Target, a bacterial DUF523 domain-containing protein: MQKILVSACLFGAPVRYDARPVPVPHPLWQQWLDEGRLVSLCPEMAGGLPAPRAPAEILGAGGGEAVWRGLARVVDKDGHDYTRPFLAGAEQALQLARQHACRVAVLKAGSPSCGHDLIYDGRFSGGKTAGDGVTAALLRANGIHVFDEHQLEQVAAWLASVDS

Starting design, a 72-residue minibinder: QEYSEEDYKRAYKIAQYFEQKKLEAFREDGGKADKKELRKEFKQKLKENPDLPEEIKKRLRLYFKVLIRMLQ

Co-folded model of the target and the binder:
């Protein structure tokens, strides 16, 4: 059975200021939960980040790929550097994904760890730029397909194509 | 509805404790864990925090449900 790596925050992991509800019960979420298909991880908790913590964004061009190359950093508004914990959490996500043979992930949209294709731009102003979060970038570089919580039917289509 | 920073901090510590237990199980024991003991610990953590808002407790219970289903 193909397992799906998921951000723990999509299933109630507490996050500061994220009052978004657990995703509306979608038949696919319940189906995957009942099948035991979900592999959850919170990369930020796995990286040992403290609570409370300020929101972080990627500072520097190139998103999470650039962070892995040492060309960008993950910082909060006051300039505190969280790059190392974010990298450590991403490595644990990849390791867990490999242990469960995950080929797909459903990650939280927009975050500096888990966002894909669009992330906050490092100006702490609500602006976004092209790029992946640190975890999303690592997973993609290792052949894992990354989706977000708005793309569940695309995940189901991908699973059907490989299970048949 | 906004909850206090202390409520989020306590909920985070509870979740982090179990996240760490889960990660240790997969690092060291192939995902094997004493699920009965983990359920007992989770109930105890909620009992130790009776004034946590009920919506936060519901989120923690969903988080724990997903976590426990991963373990062997």
């Amino acid at each position: 059975m193909q397992k799906i790596l998921v951000s723990a925050c999509l299933f109630g992991a507490p996050v500061r200021y994220d009052a978004r509800p657990v995703p509306v019960p979608h038949p696919l979420w319940q189906q995957w939960l009942d099948e035991g298909r979900l592999v959850s991880l919170c990369p930020e908790m796995a990286g040992g980040l403290p609570a409370p913590r300020a929101p972080a964004e990627i500072l520097g061009a190139g998103g999470g790929e650039a962070v892995w190359r040492g060309l960008a950093r993950v910082v909060d508004k006051d300039g505190h550097d969280y790059t190392r914990p974010f990298l450590a959490g991403a490595e644990q996500a990849l390791q867990l994904a490999r242990q469960h043979a995950c080929r797909v992930a459903v990650l939280k949209a927009g975050s500096p760890s888990c966002g894909h294709d669009l992330i906050y731009d490092g100006r702490f102003s609500g602006g976004k730029t092209a790029g992946d979060g640190v975890t999303a970038a690592l997973l993609r570089a290792n052949g894992i397909h990354v989706f977000d919580e708005h793309q569940l039917e695309q995940v189901a289509a991908w699973l059907a194509s490989v299970d048949s | 509805q906004e909850y206090s920073e202390e409520d989020y901090k306590r909920a985070y510590k509870i979740a982090q404790y179990f996240e760490q237990k889960k990660l240790e199980a997969f690092r060291e024991d192939g995902g094997k864990a004493d699920k009965k003991e983990l359920r007992k610990e989770f109930k105890q953590k909620l009992k130790e925090n009776p004034d946590l808002p009920e919506e936060i407790k519901k989120r923690l219970r969903l988080y724990f449900k997903v976590l426990i289903r991963m373990l062997q």

The binder lies on the target with its first and third helices. Helix 1 runs from target Arg16 and Pro52 past Met45 to Leu96 and His100, while helix 3 covers target Phe11, Leu33 and Val39. All structures and outcomes here are computed, and no binding has been measured. Each design modifies the best one so far, the incumbent.

## Design 1

A binder with alanine in place of Tyr12, leucine in place of Ala15, isoleucine in place of Glu19 and proline in place of Tyr63 is predicted to bind far more weakly than the starting design. No reliable pose emerges. Alanine cannot reproduce Tyr12's hydrogen bonds to target Arg53 and the Leu49 backbone, and proline may distort helix 3.

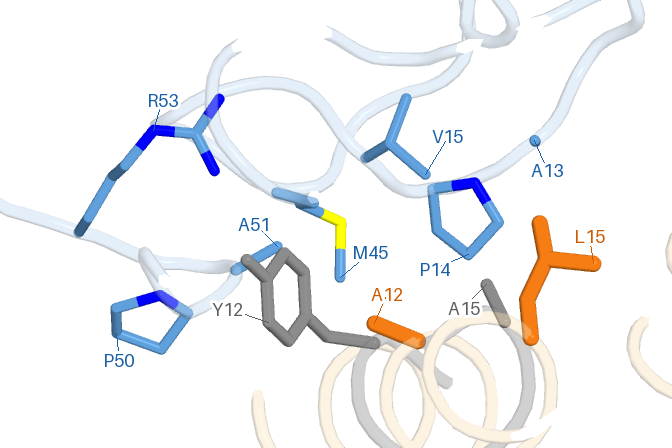
Ala12 and Leu15 near target Pro14, Met45 and Arg53, with old side chains gray, new ones orange and target residues blue. Throughout, dashed lines are the polar contacts of just the one model drawn; the text follows the consensus of the predictions, so the two can differ.

## Design 2

With arginine in place of Glu5, tyrosine in place of Glu19, methionine in place of Arg59 and phenylalanine in place of Tyr63, modelled binding drops steeply. The placement is again uncertain. Possible costs include Glu5's salt bridge with target Arg16 and Arg59's hydrogen bond to the target's Arg20 backbone.

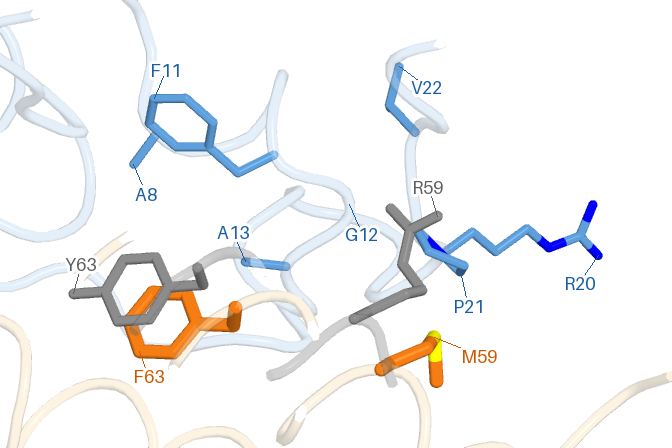
Met59 and Phe63 near target Phe11, Gly12 and Arg20.

## Design 3

Isoleucine in place of Lys9, valine in place of Tyr12, arginine in place of Gln16 and histidine in place of Tyr63 weaken the predicted complex. Arg16 takes over the hydrogen bond to the target's Leu49 backbone, but Val12 reaches neither target Met45 nor Arg53, and His63 loses target Ala8 and Phe11. The smaller side chains probably cover too little surface.

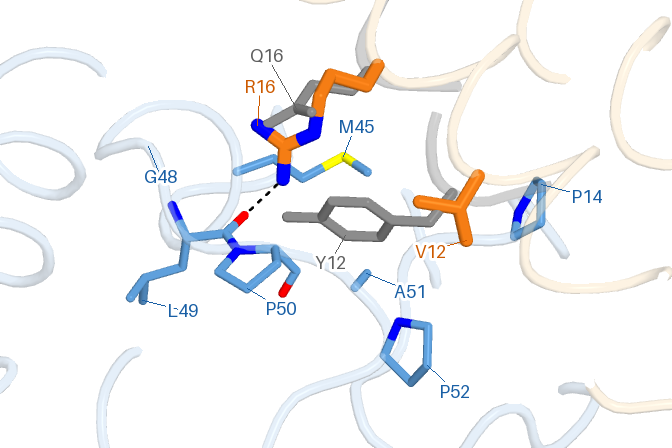
Val12 and Arg16 near target Met45, Leu49 and Ala51.

## Design 4

The variant with aspartate in place of Glu5 and arginine in place of Tyr12 has lower predicted affinity. The shorter Asp5 loses the salt bridge with target Arg16. Arg12 rests only on target Val15, suggesting that a flexible, charged chain substitutes poorly for the ring and its hydroxyl.

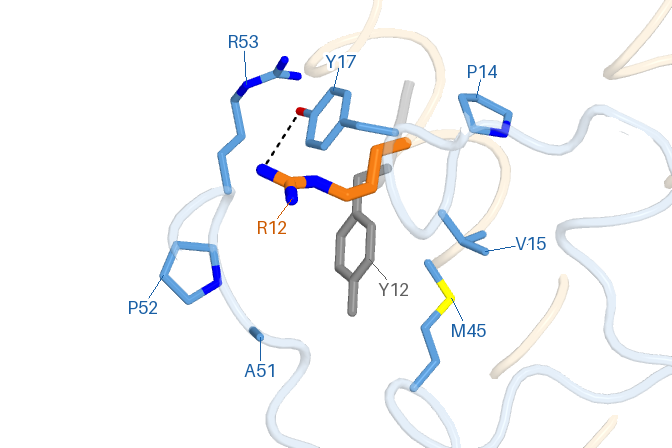
Arg12 near target Val15, Met45 and Arg53.

## Design 5

A binder with lysine in place of Glu5, histidine in place of Tyr12, phenylalanine in place of Glu19 and arginine in place of Phe26 is expected to be much weaker. It finds no dependable pose, so blame cannot be assigned. The changes disturb helix 1 throughout, including the ring that lay on target Leu96 and His100.

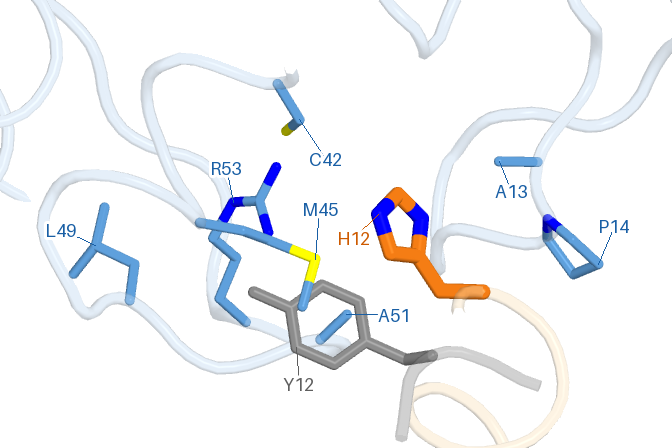
His12 near target Met45, Leu49 and Arg53.

## Design 6

With arginine in place of Gln20 and Lys65, and glutamine in place of Arg69 and Met70, modelled binding rises. Arg65 forms a salt bridge with target Asp34. Gln70 keeps methionine's packing on target Val39 and adds hydrogen bonds to target Ser40 and His100. These polar pairings plausibly outweigh Arg69's lost hydrogen bond to the target's Leu33 backbone, while binder Arg20 makes no lasting contact. All four changes carry forward.

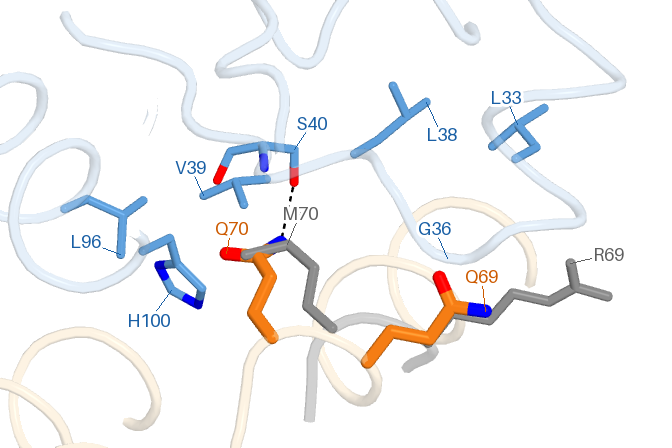
Gln69 and Gln70 near target Leu33, Val39, Ser40 and His100.

## Design 7

Phenylalanine in place of Tyr8, arginine in place of Tyr12, aspartate in place of Glu19 and tyrosine in place of Leu60 greatly weaken the predicted complex. No pose is trustworthy. In the incumbent, Tyr8 hydrogen-bonds to the target backbone from Pro14 to Arg16, and Tyr12 to target Leu49 and Arg53. Removing both hydroxyls together may be too costly.

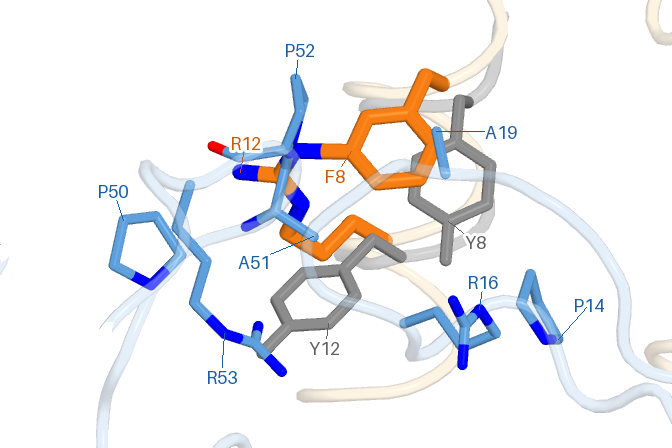
Phe8 and Arg12, laid onto the incumbent's pose, near target Pro14, Arg16 and Arg53.

## Design 8

The variant with valine in place of Gln16 and alanine in place of Leu23 has much lower computed affinity. Val16 still touches target Met45, but Ala23 falls short of target Leu41, and Tyr8's hydrogen bonds disappear. Valine's poor helix propensity and the lost bulk of leucine could both contribute.

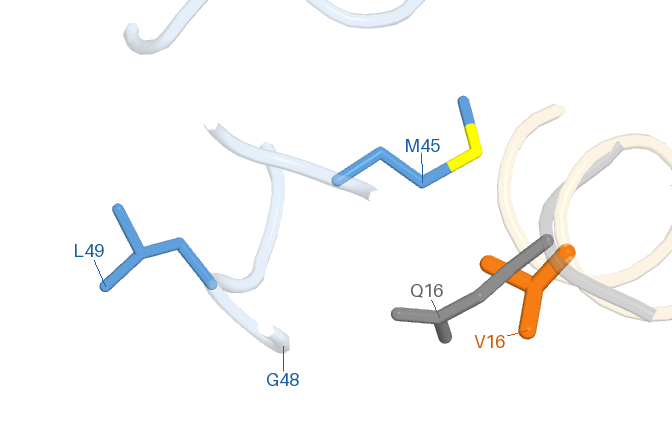
Val16 near target Met45, Gly48 and Leu49.

## Design 9

A binder with tyrosine in place of Glu5 and arginine in place of Glu19 is predicted to be far weaker. Both add contacts, Tyr5 with target Ala19 and Arg19 with target Ala46 and Gln92. However, Lys22 loses its hydrogen bond to the target's Ser40 backbone and Phe26 leaves target Leu96, so the larger residues may displace the helix.

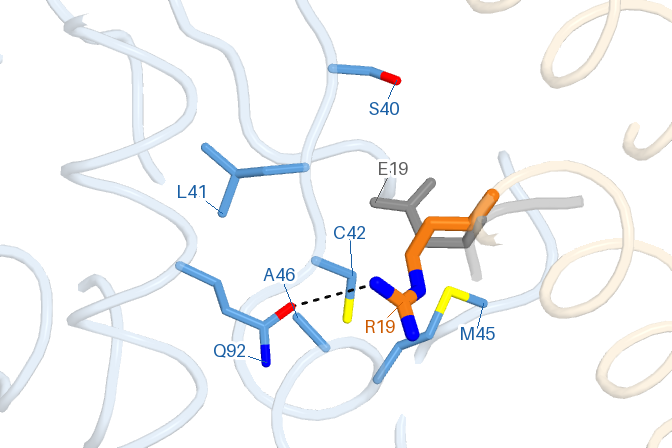
Arg19 near target Met45, Ala46 and Gln92.

## Design 10

With phenylalanine in place of Tyr12, glutamate in place of Gln16, aspartate in place of Phe26 and tyrosine in place of Leu60, modelled binding falls sharply. Phe12 lacks the hydroxyl and loses both hydrogen bonds. Asp26 abandons target Leu96, Gln99 and His100, and Tyr60 loses leucine's packing on target Pro14. Any of these losses could matter.

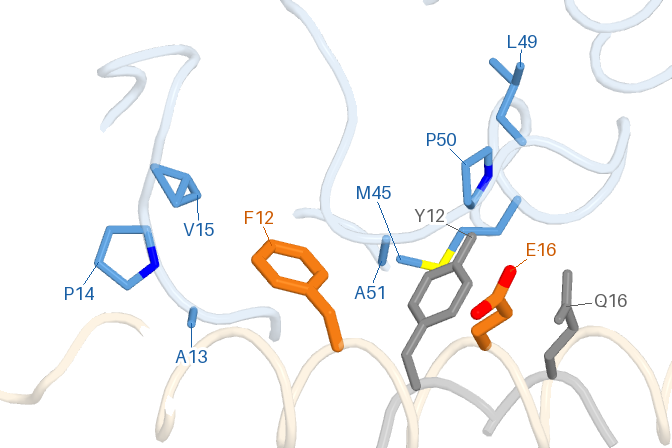
Phe12 and Glu16 near target Val15, Met45 and Ala51.

## Design 11

Valine in place of Glu5, threonine in place of Tyr8, arginine in place of Lys9 and leucine in place of Gln69 leave the predicted complex about as strong. Val5 still meets target Pro52, while Arg9 and Leu69 make little contact. Thr8 gives up tyrosine's hydrogen bonds, which therefore seem dispensable, although Arg59 may compensate with new ones to the target backbone at Gly12 and Ala19. The incumbent stays.

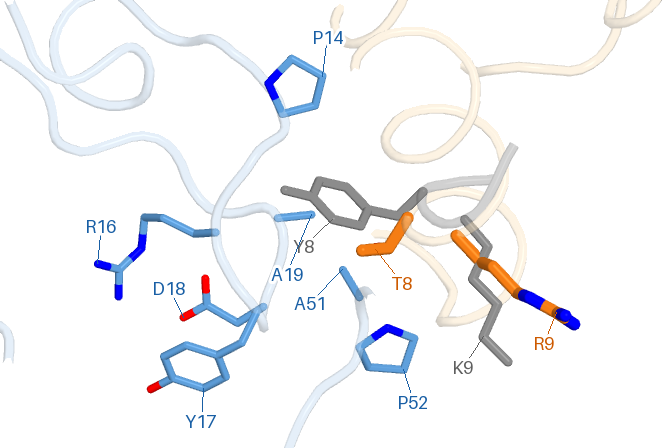
Thr8 and Arg9 near target Ala19, Ala51 and Pro52.

## Design 12

The variant with aspartate in place of Glu2, leucine in place of Tyr8 and Ile56, and glutamine in place of Glu19 has higher predicted affinity. Asp2 forms a salt bridge with target Arg20, Leu8 lies against target Ala19 and Arg20, and Leu56 reaches target Pro21. Gln19 hydrogen-bonds to the target's Cys42 backbone, and its neutral amide probably suits the neighbouring Leu41 and Met45 better than a charge does. The credit cannot be divided, and all four enter the incumbent.

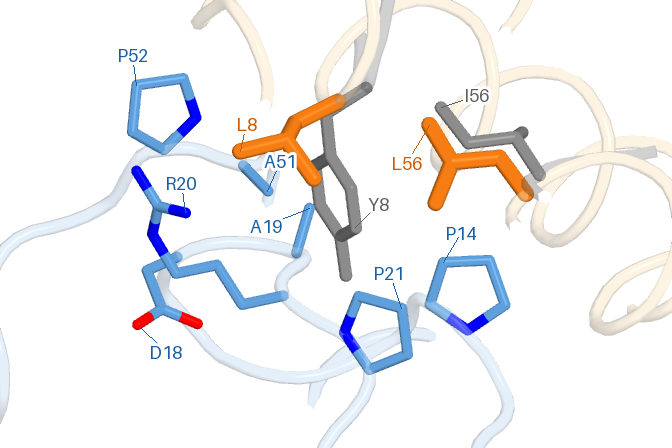
Leu8 and Leu56 near target Ala19, Arg20 and Pro21.

## Design 13

A binder with tyrosine in place of Asp2, methionine in place of Gln19, isoleucine in place of Leu62 and aspartate in place of Tyr63 is expected to bind much more weakly. The salt bridge to target Arg20 and the hydrogen bond to target Cys42 vanish. Ile62 loses target Leu33, and Asp63 loses target Ala8 while bringing a probably unwelcome charge to a nonpolar patch.

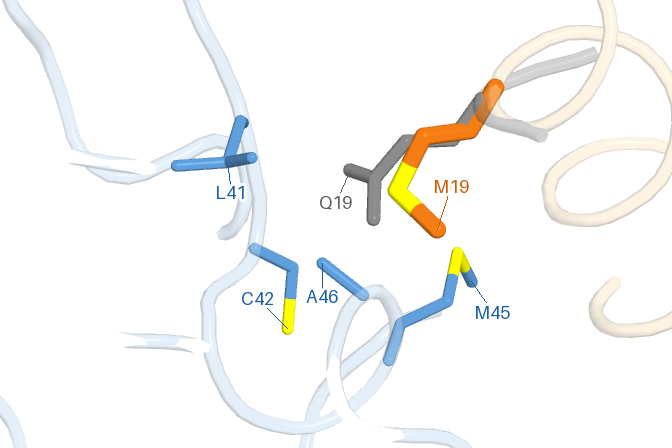
Met19 near target Leu41, Cys42, Met45 and Ala46.

## Design 14

With isoleucine in place of both Ala15 and Val66, modelled binding drops markedly. Ile15 touches more of the target, from Ala13 to Val15, and Ile66 trades target Leu38 for Leu33. Yet Ala11 loses target Pro14, and Gln16 its hydrogen bond to the target's Leu49 backbone. The extra bulk seems to prop the surfaces apart.

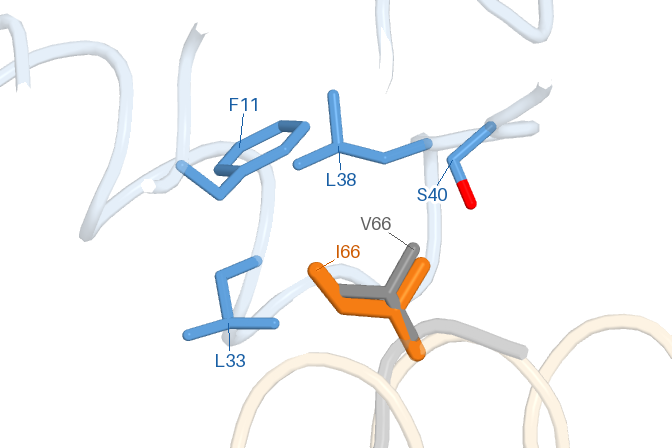
Ile66 near target Phe11, Leu33 and Leu38.

## Design 15

Tryptophan in place of Gln16 and methionine in place of Lys22 strengthen the predicted complex. Each gives up a hydrogen bond to the target backbone, at Leu49 and Ser40 respectively. Trp16 lies on target Met45 and Met22 on target Leu96, while Tyr63 gains target Phe11 and Leu23 leaves target Leu41. Better burial of nonpolar surface is a likely explanation, and both changes are kept.

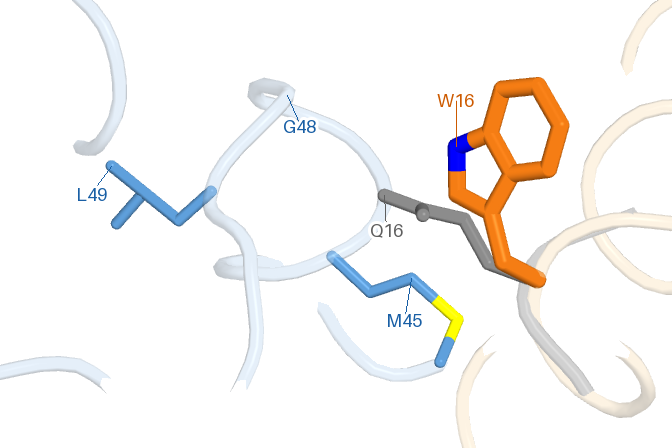
Trp16 near target Met45, Gly48 and Leu49.

## Design 16

The variant with asparagine in place of Tyr3, phenylalanine in place of Leu8, arginine in place of Tyr63 and isoleucine in place of Val66 has far lower computed affinity. Asn3 leaves target Pro21, and both Phe8 and Asp2 lose target Arg20. Arg63 only grazes the patch that tyrosine covered. Ile66 adds target Leu33, evidently too little to compensate.

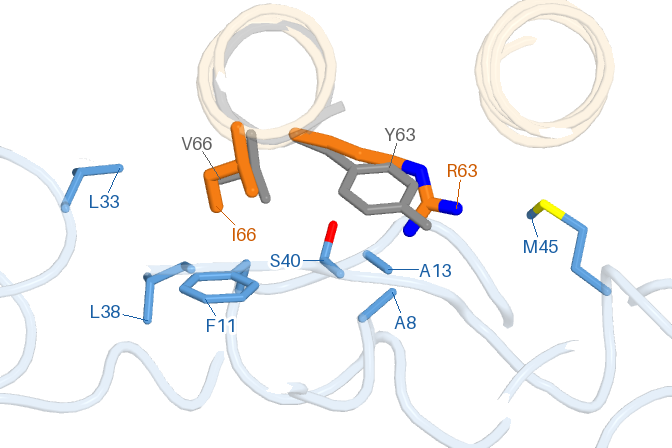
Arg63 and Ile66 near target Ala8, Phe11, Ala13 and Leu33.

## What the target favors

Design 15 is the best overall, combining the changes of designs 6, 12 and 15. It has a confidently modelled interface and is predicted to bind far better than the start.

Final sequence: QDYSEEDLKRAYKIAWYFQRKMLEAFREDGGKADKKELRKEFKQKLKENPDLPEELKKRLRLYFRVLIQQLQ

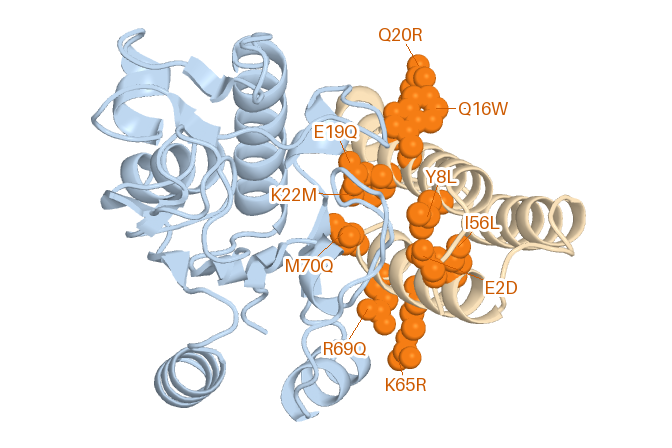
The final complex, with the target pale blue, the binder pale orange and side chains that differ from the start as orange spheres.

The predictions favor three aromatic anchors on the binder: Tyr12, packing near target Met45 and hydrogen-bonding to Leu49 and Arg53; Tyr63 over target Ala8, Phe11 and Ala13; and Phe26 on target Leu96 and His100. Every design replacing one of them fares worse, though always with other changes present.

Around these, the predictions favor nonpolar side chains at binder positions 8, 16, 22 and 56, neutral amides at 19 and 70 to hydrogen-bond with the target backbone, and Asp2 and Arg65 opposite target Arg20 and Asp34. These preferences come from changes made in groups. Binder positions 5, 9 and 69 appear more tolerant.

The features to avoid appear to be extra bulk at binder positions 15, 60 and 66, an aromatic ring or positive charge at 19, and charged replacements for the anchors. Added contacts seem to help only when the rest of the interface stays seated.